# Reading a Minibinder Interface on a DUF1285 Protein

The starting design is a helical minibinder of 88 residues, and it lays its first two helices against a bacterial DUF1285 domain-containing protein. Every structure and binding effect described here is computed, and none is measured.

Target sequence: MKEIGSEIFINSQGEWLYEGNKIVHPEVLSLFKNSLTVDEKSGEFYIDYKGKRAPVKVAETPYFVRDAVAKKDPAGNLLEVILEIDDGSREILDPKSLTLDASGVLQVKVKSGKFAARCLAAAHFRIAELLDSDDEGGFFIVINQNRFNLKEKGED

Starting design: SPEEEAATLRALLRLLRFLAFLLPPEEFEALRADALANPKRYVEAQLEYEARRRAFAKLSPEEQEEALRENAEREREEGTGAGGRRRR

Backbone model:
């Protein structure tokens, strides 16, 4: 089957647009967010729903983290951070994927590392509260007594 | 404005045409029927979005992050049908 030439765009604020107009219907948004796929060879994003495909362009990240919940033991040690993603799913933070983008906003990888997700304000601040700093002004997070340094996006 | 409303309705019809391609017929018809049962709701939602987007452009970076969090929270509540705003 052939793709229909259409422009689906995810802007830097997490809004989905069709031909420049915000998609506001909740069921359409849910369908699109849950159908997002990436071609591993080209890196291109598309919607794949029951064999039908349509390309998606992405300004910065295709997913967003709406909130984050810290899970701690009785002594207060951080065990894990649970991410609430804007497609309605939840995932455990991969601490190695935590980065700071050029605007000073935290980003993570989601969906088995396939997609970047920018943290919205609630998620950003709740994760930032979990960071510690070293004497050189670097930041890190300690999870299960393992230290993970915060990297700037594109540092590797 | 009547011009903005007409443009918004045309955009809805284009989205529905795309959805006719994407969805199985039964799913498409259900979505089309819901969308067209109250097209004024769609126009009002889009006009509110455009107004909010213009206001957002004037905000500081910190204020922009807060606005994005509030918008995401509203989308979750609209999905449940509860309606109402939560305090943090």
């Amino acid at each position: 089957m052939k793709e229909i030439g259409s422009e689906i765009f995810i802007n830097s604020q997490g809004e989905w647009l069709y031909e420049g107009n915000k998609i506001v219907h909740p069921e359409v948004l849910s369908l699109f967010k849950n159908s997002l796929t990436v071609d591993e060879k080209s890196g291109e994003f598309y919607i794949d729903y029951k064999g039908k495909r349509a390309p998606v362009k992405v300004a910065e990240t295709p997913y967003f983290v709406r909130d984050a919940v810290a899970k701690k033991d009785p002594a207060g040690n951080l065990l894990e951070v649970i991410l609430e993603i804007d497609d309605g799913s939840r995932e455990i933070l991969d601490p190695k994927s935590l980065t700071l983008d050029a605007s000073g906003v935290l980003q993570v990888k989601v969906k088995s590392g396939k997609f970047a997700a920018r943290c919205l304000a609630a998620a950003h601040f709740r994760i930032a509260e979990l960071l510690d700093s070293d004497d050189e002004g670097g930041f890190f997070i300690v999870i299960n007594q393992n230290r993970f340094n915060l990297k700037e996006k594109g540092e590797d | 404005s009547p011009e903005e409303e007409a443009a918004t309705l045309r955009a809805l019809l284009r989205l529905l045409r795309f959805l006719a391609f994407l969805l199985p017929p039964e799913e498409f018809e259900a979505l089309r029927a819901d969308a067209l049962a109250n097209p004024k709701r769609y126009v009002e939602a889009q006009l509110e979005y455009e107004a909010r987007r213009r206001a957002f452009a004037k905000l500081s970076p910190e204020e922009q992050e807060e606005a994005l969090r509030e918008n995401a929270e509203r989308e979750r509540e609209e999905g449940t049908g509860a309606g109402g705003r939560r305090r943090r």

Binder helix 1 sets L15, F18, L19 and L22 against a largely hydrophobic target surface that includes I8, Y18, I23, V28, F32 and I47. At the edges, binder R14 forms a salt bridge with target E19, and binder E27 with target K50. Helix 2 continues past the target loop that carries K22, V24 and H25. Each swap below is made in the binder, on the best design so far, and judged against that design.

## Design 1

Q: What happens with F18→Q in helix 1?

A: The design is predicted to bind far worse. The phenylalanine lies among target I8, Y18, F32 and A54, and with glutamine the binder cannot be placed reliably. A polar amide is probably a poor substitute for a large ring in such greasy surroundings. F18 stays.

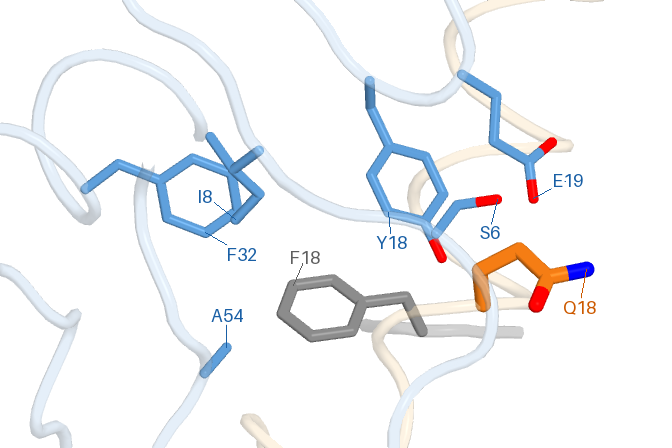
F18→Q near target I8, Y18, F32 and A54, with the old side chain gray, the new one orange and the target's residues blue. Throughout, dashed lines are the polar contacts of just the one model drawn; a bond that most other predictions lack is treated as absent in the text.

## Design 2

Q: How does F21→E, further along the same helix, fare?

A: It is predicted to bind better and becomes the best design so far. The phenylalanine rests against target E3 and K52. Glutamate keeps the backbone hydrogen bond to K52 and leans on target I4 instead. The binder settles differently, so its F18 and L22 also reach I4, while L22 leaves target F32 and K52. An acid may suit this lysine-bordered edge, though no salt bridge appears, and the repacking may be what helps.

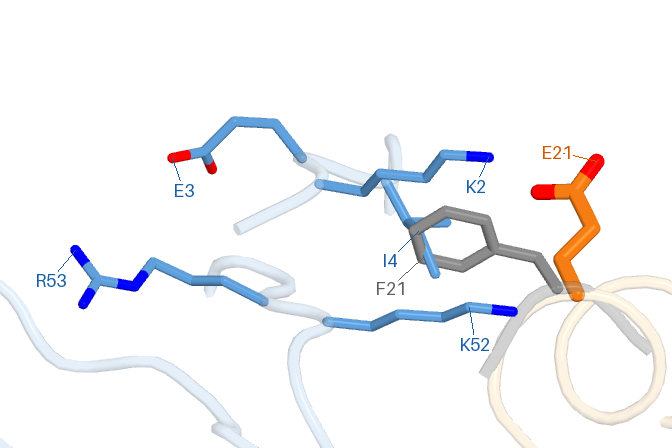
F21→E beside target E3, I4 and K52.

## Design 3

Q: What about Y42→F/R88→K, in helix 2 and at the tail?

A: Predicted binding is about the same, so neither swap is kept. Phenylalanine retains the tyrosine's contact with target V24 and adds H25, suggesting that the hydroxyl is dispensable in this pose. Binder residue 88 has no lasting hold on the target in either form.

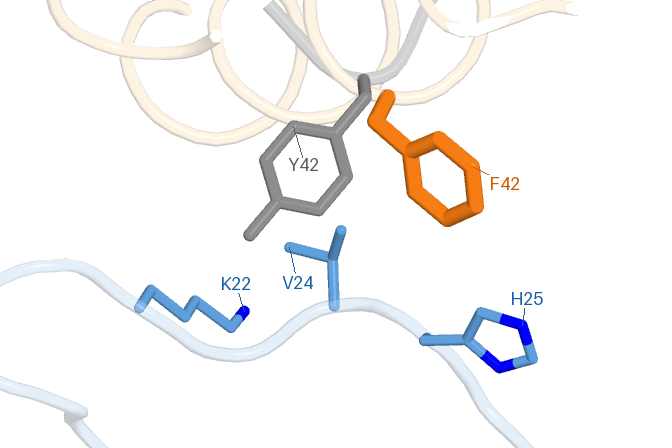
Y42→F near target K22, V24 and H25.

## Design 4

Q: What comes of F18→N/A72→K?

A: This pair is predicted to bind far worse and is dropped. No trustworthy placement emerges. Binder F18 fills a site that now also includes target I4 and S6, while A72, in helix 3, touches target F125. Either swap could hurt, but design 1 suggests that an amide at 18 is enough.

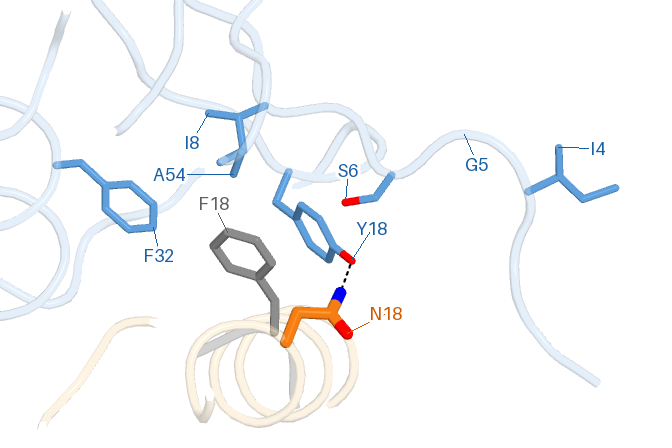
F18→N among target I4, I8, Y18, F32 and A54.

## Design 5

Q: How does the binder respond to Y49→F in helix 2?

A: There is no real change in predicted binding, and the tyrosine stays. Both rings lie against target E15, L17 and K22, so the ring seems to matter more than its hydroxyl.

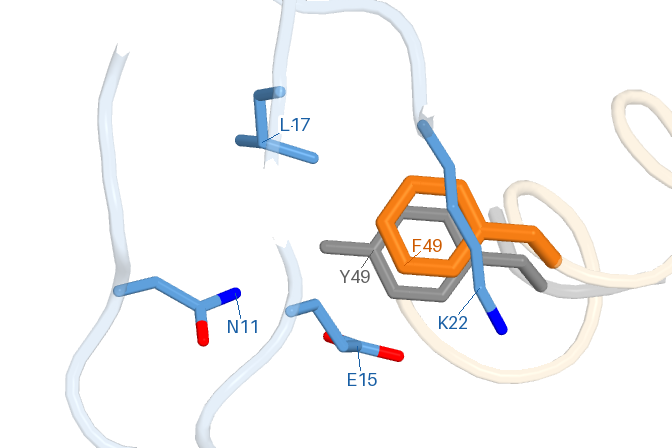
Y49→F beside target E15, L17 and K22.

## Design 6

Q: What do L23→A/L31→K do?

A: Together they yield a design predicted to bind far worse, which is discarded. Binder L23, in the loop after helix 1, contacts target L31 and Y49. Binder L31, in helix 2, contacts target E27 and V28. After the swaps, the complex has no dependable arrangement. Shrinking one leucine and charging the other plausibly weakens the hydrophobic rim, but their effects cannot be separated.

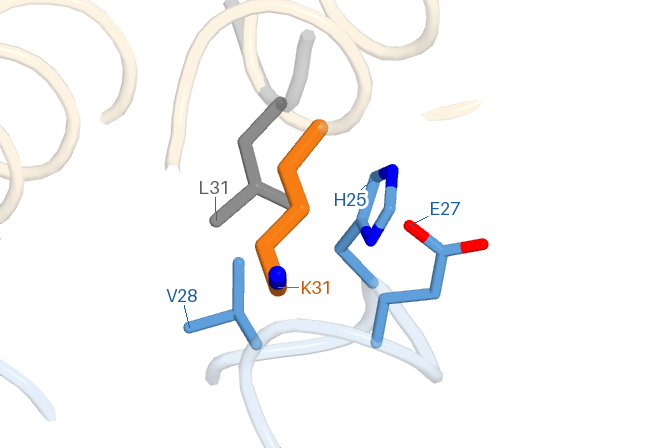
L31→K near target H25, E27 and V28.

## Design 7

Q: Where does D34→N in helix 2 leave us?

A: Predicted binding stays about level, and the swap is not adopted. Aspartate hydrogen-bonds to target H25, whereas asparagine only grazes target E27. That hydrogen bond apparently contributes little.

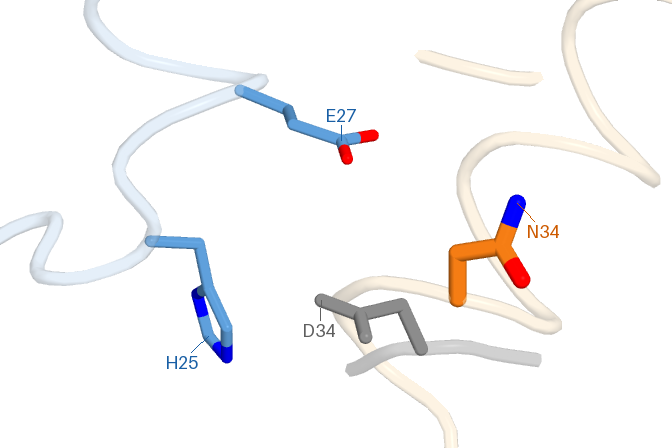
D34→N near target H25 and E27.

## Design 8

Q: And P24→V/A35→T, in the loop and helix 2?

A: The design is predicted to bind about as well as before, so it is set aside. Valine loosens the proline's contact with target K50. Threonine turns a glancing contact with target H25 into a hydrogen bond, and binder Y42 also bonds to H25. Extra hydrogen bonds need not bring a net gain.

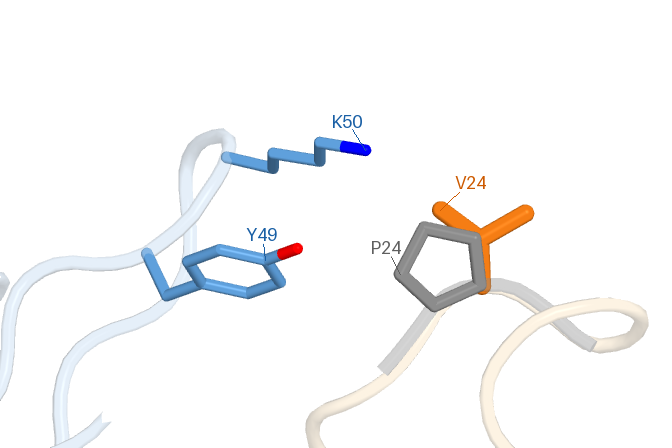
P24→V beside target Y49 and K50.

## Design 9

Q: What follows from F28→Y/Q46→N, both in helix 2?

A: The result is predicted to bind better, and both swaps are carried forward. Binder residue 28 makes no consistent target contact either way. N46, like the glutamine, touches target N21 and K22 and hydrogen-bonds to the backbone of K22. Elsewhere, binder F18 gains target G5, binder Y42 moves from target V24 to H25, and binder D34 loses its bond to H25. These contacts do not explain the gain, and neither swap can claim it alone.

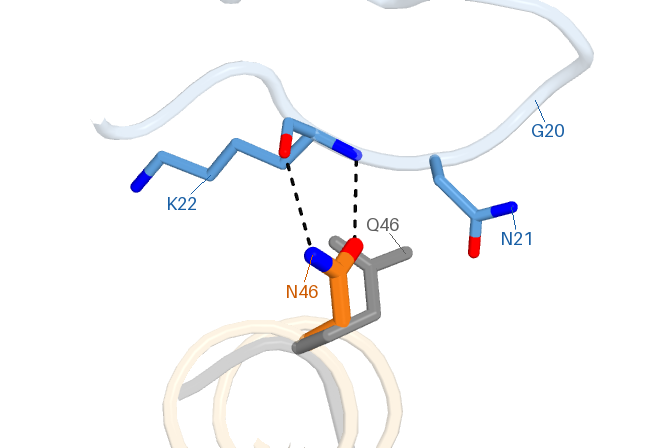
Q46→N beside target G20, N21 and K22.

## Design 10

Q: How do D34→R/P39→H in helix 2 play out?

A: They leave predicted binding essentially unchanged and are not kept. Neither original residue holds the target at this stage. Arginine makes a salt bridge with target E27, while the histidine finds no regular partner. As the binder repositions, its L12 reaches target H25 and its L15 target F32, but its R14 and Y42 lose contacts. Gains and losses may cancel.

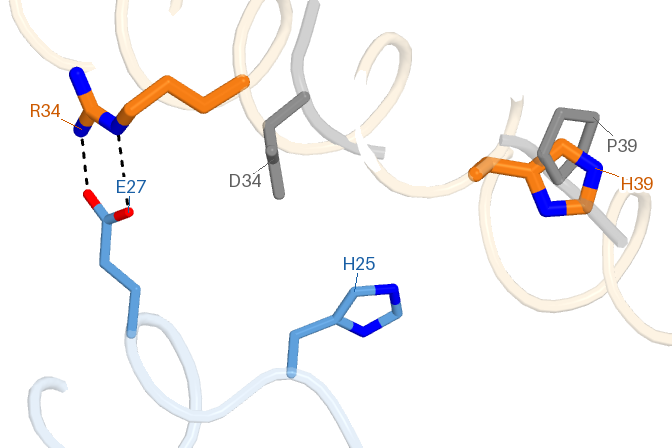
D34→R/P39→H near target H25 and E27.

## Design 11

Q: What is the effect of E27→N/A45→V, also in helix 2?

A: This design is predicted to bind worse, so we leave it behind. Binder E27 hydrogen-bonds to target Y49 and pairs with target K50, while the shorter, neutral asparagine merely brushes Y49. Valine keeps the alanine's contact with target V24 and adds K22. The lost polar bonds are the likelier cause, although the swaps come together.

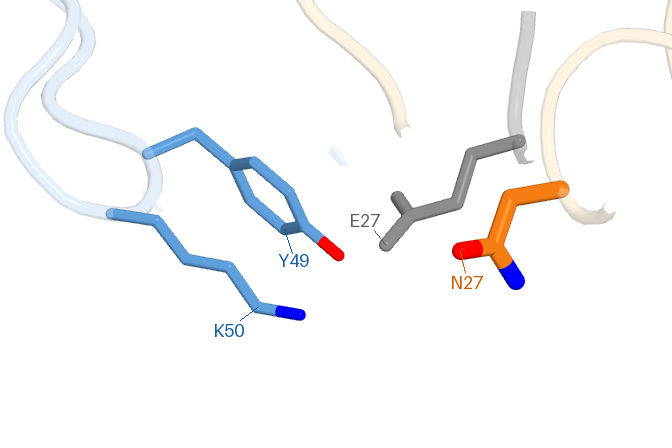
E27→N beside target Y49 and K50.

## Design 12

Q: What if we make L23→V/A45→F?

A: Predicted binding is much the same, and neither swap is retained. Valine keeps target Y49 but no longer reaches target L31. Phenylalanine extends from target V24 to K22, and in the adjusted pose binder Y49 hydrogen-bonds to target N11 and E15. Position 45 seems to accept bulk, which casts more suspicion on E27→N in design 11.

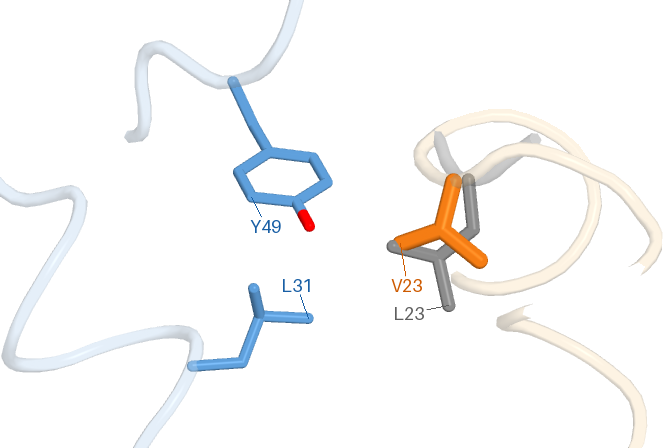
L23→V near target L31 and Y49.

## Design 13

Q: How does P24→E/Y49→S compare?

A: It is predicted to bind worse and is not taken up. Glutamate barely meets target K50, despite their opposite charges. Serine hydrogen-bonds to target E15 but gives up the ring's packing against E15, L17 and K22, and binder R52 loses its salt bridge to E15. Since phenylalanine is tolerated at 49, the missing ring is a reasonable suspect, though the swap at 24 may contribute.

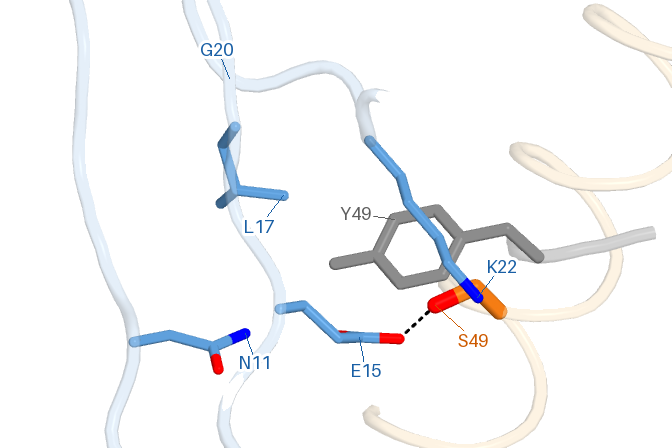
Y49→S near target E15, L17 and K22.

## Design 14

Q: What happens with L9→R/P39→H, in helices 1 and 2?

A: The pair is predicted to bind better, making this the best design so far. Binder residue 9 stays clear of the target in both forms. H39 hydrogen-bonds to target H25, which the proline does not engage. The binder reseats, bringing its L12 to target H25, its L15 to target F32 and its Y42 to target V24, while its A45 leaves V24. The new bond may help, but the same histidine makes none in design 10, so context matters and R9 may share the credit.

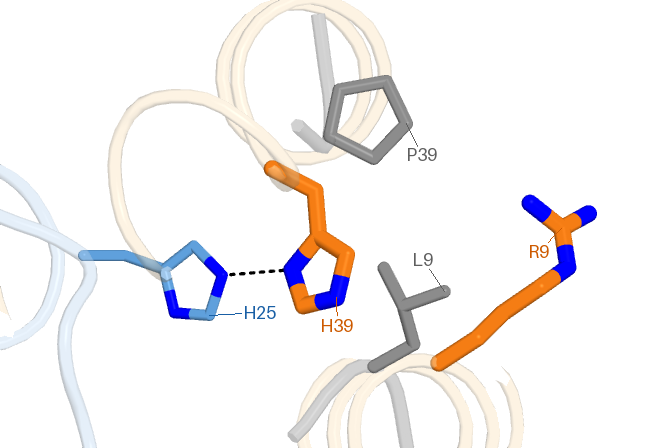
P39→H and L9→R with target H25, the old binder laid onto the new pose.

## Design 15

Q: What does L22→M do at the end of helix 1?

A: Predicted binding hardly moves, so leucine remains. It contacts target I4, I47 and Y49, whereas methionine keeps I4 and turns toward K52. The site appears to accept another hydrophobic side chain of similar size.

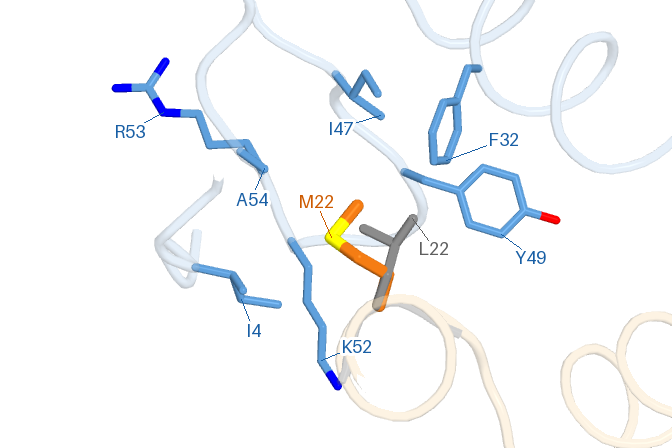
L22→M among target I4, I47, Y49 and K52.

## Design 16

Q: What about Y42→F/R53→I in helix 2?

A: The design is predicted to bind far worse, and both swaps are dropped. Binder Y42 lies against target V24, H25 and P26, while binder R53 hydrogen-bonds to target Q13 and forms a salt bridge with target E15. Neither replacement keeps a hold, and binder H39 and N46 lose their hydrogen bonds too. Y42→F is tolerated in design 3, which points toward the arginine, but the pose has changed since then and the hydroxyl may now matter.

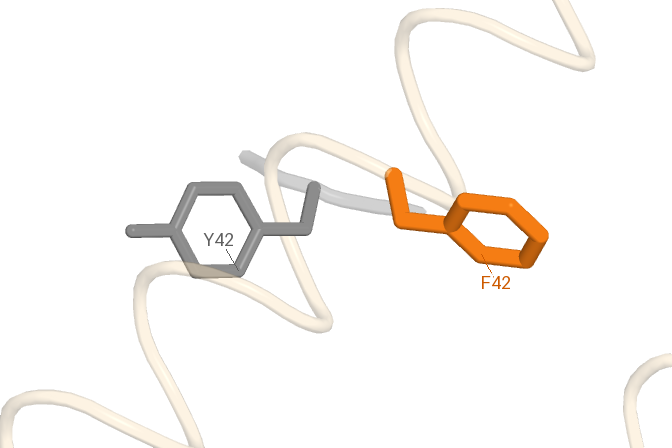
Y42→F with the old binder laid onto the new pose and no target residue near enough to draw.

## Design 17

Q: How do L22→S/L68→I turn out?

A: They give a design predicted to bind far worse, which goes no further. Binder L22 sits against target I4, I47 and Y49, and L68, in helix 3, against target A122 and F125. The variant's position on the target is uncertain. Small, polar serine probably leaves unfilled a space that leucine or methionine can cover, though isoleucine's branching could also disturb helix 3.

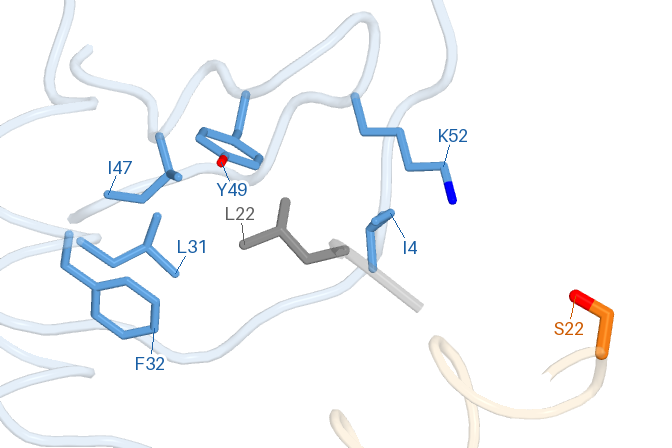
L22→S near target I4, I47 and Y49, with the variant laid onto the earlier design's pose.

## Design 18

Q: What does H39→L do?

A: It is predicted to bind far worse, so histidine stays. Leucine cannot make the hydrogen bond to target H25 and finds no stable contact of its own. Binder L12 loses target H25 and binder L15 loses target F32, and a restored bond from binder D34 to H25 does not compensate. This single swap suggests that H39 helps hold the present pose.

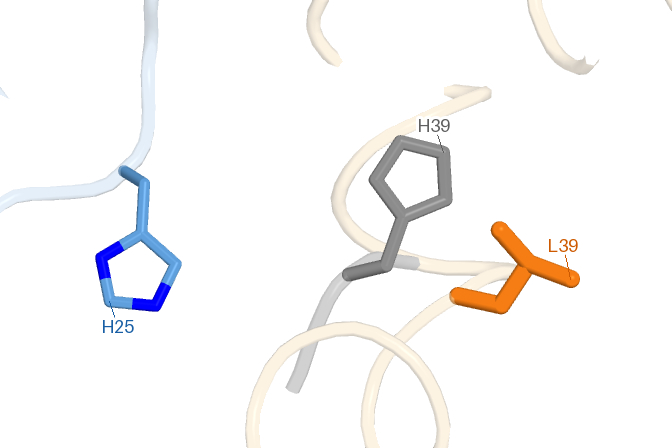
H39→L near target H25.

## What this target wants

The overall best is design 14, which carries L9→R/F21→E/F28→Y/P39→H/Q46→N. It is predicted to bind far better than the start, with a confidently modelled interface.

Final design: SPEEEAATRRALLRLLRFLAELLPPEEYEALRADALANHKRYVEANLEYEARRRAFAKLSPEEQEEALRENAEREREEGTGAGGRRRR

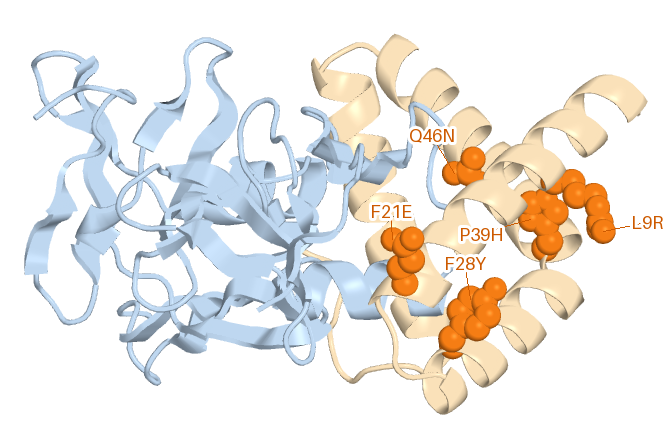
The whole final complex, with the target pale blue, the binder pale orange and the side chains that differ from the start as orange spheres.

The predictions favor a hydrophobic center on binder helix 1: phenylalanine at 18 against target I8, Y18 and F32, and leucine or methionine at 22 against target I4. Binder L15, L19, L23 and L31 surround this center. At its edge, glutamate does better than phenylalanine at binder position 21.

Along helix 2, they favor histidine at binder position 39 for target H25. With less certainty, they support binder E27 for target Y49 and K50, binder R53 for target Q13 and E15, and keeping the aromatic rings at binder positions 42 and 49. Binder positions 34 and 45 appear more forgiving.

The predictions argue against amides at binder position 18 and leucine at 39. On the weaker evidence of paired swaps, they also argue against serine at 22 or 49, removing the charge at 27 or 53, and trading the leucines at 23 and 31 for alanine and lysine together.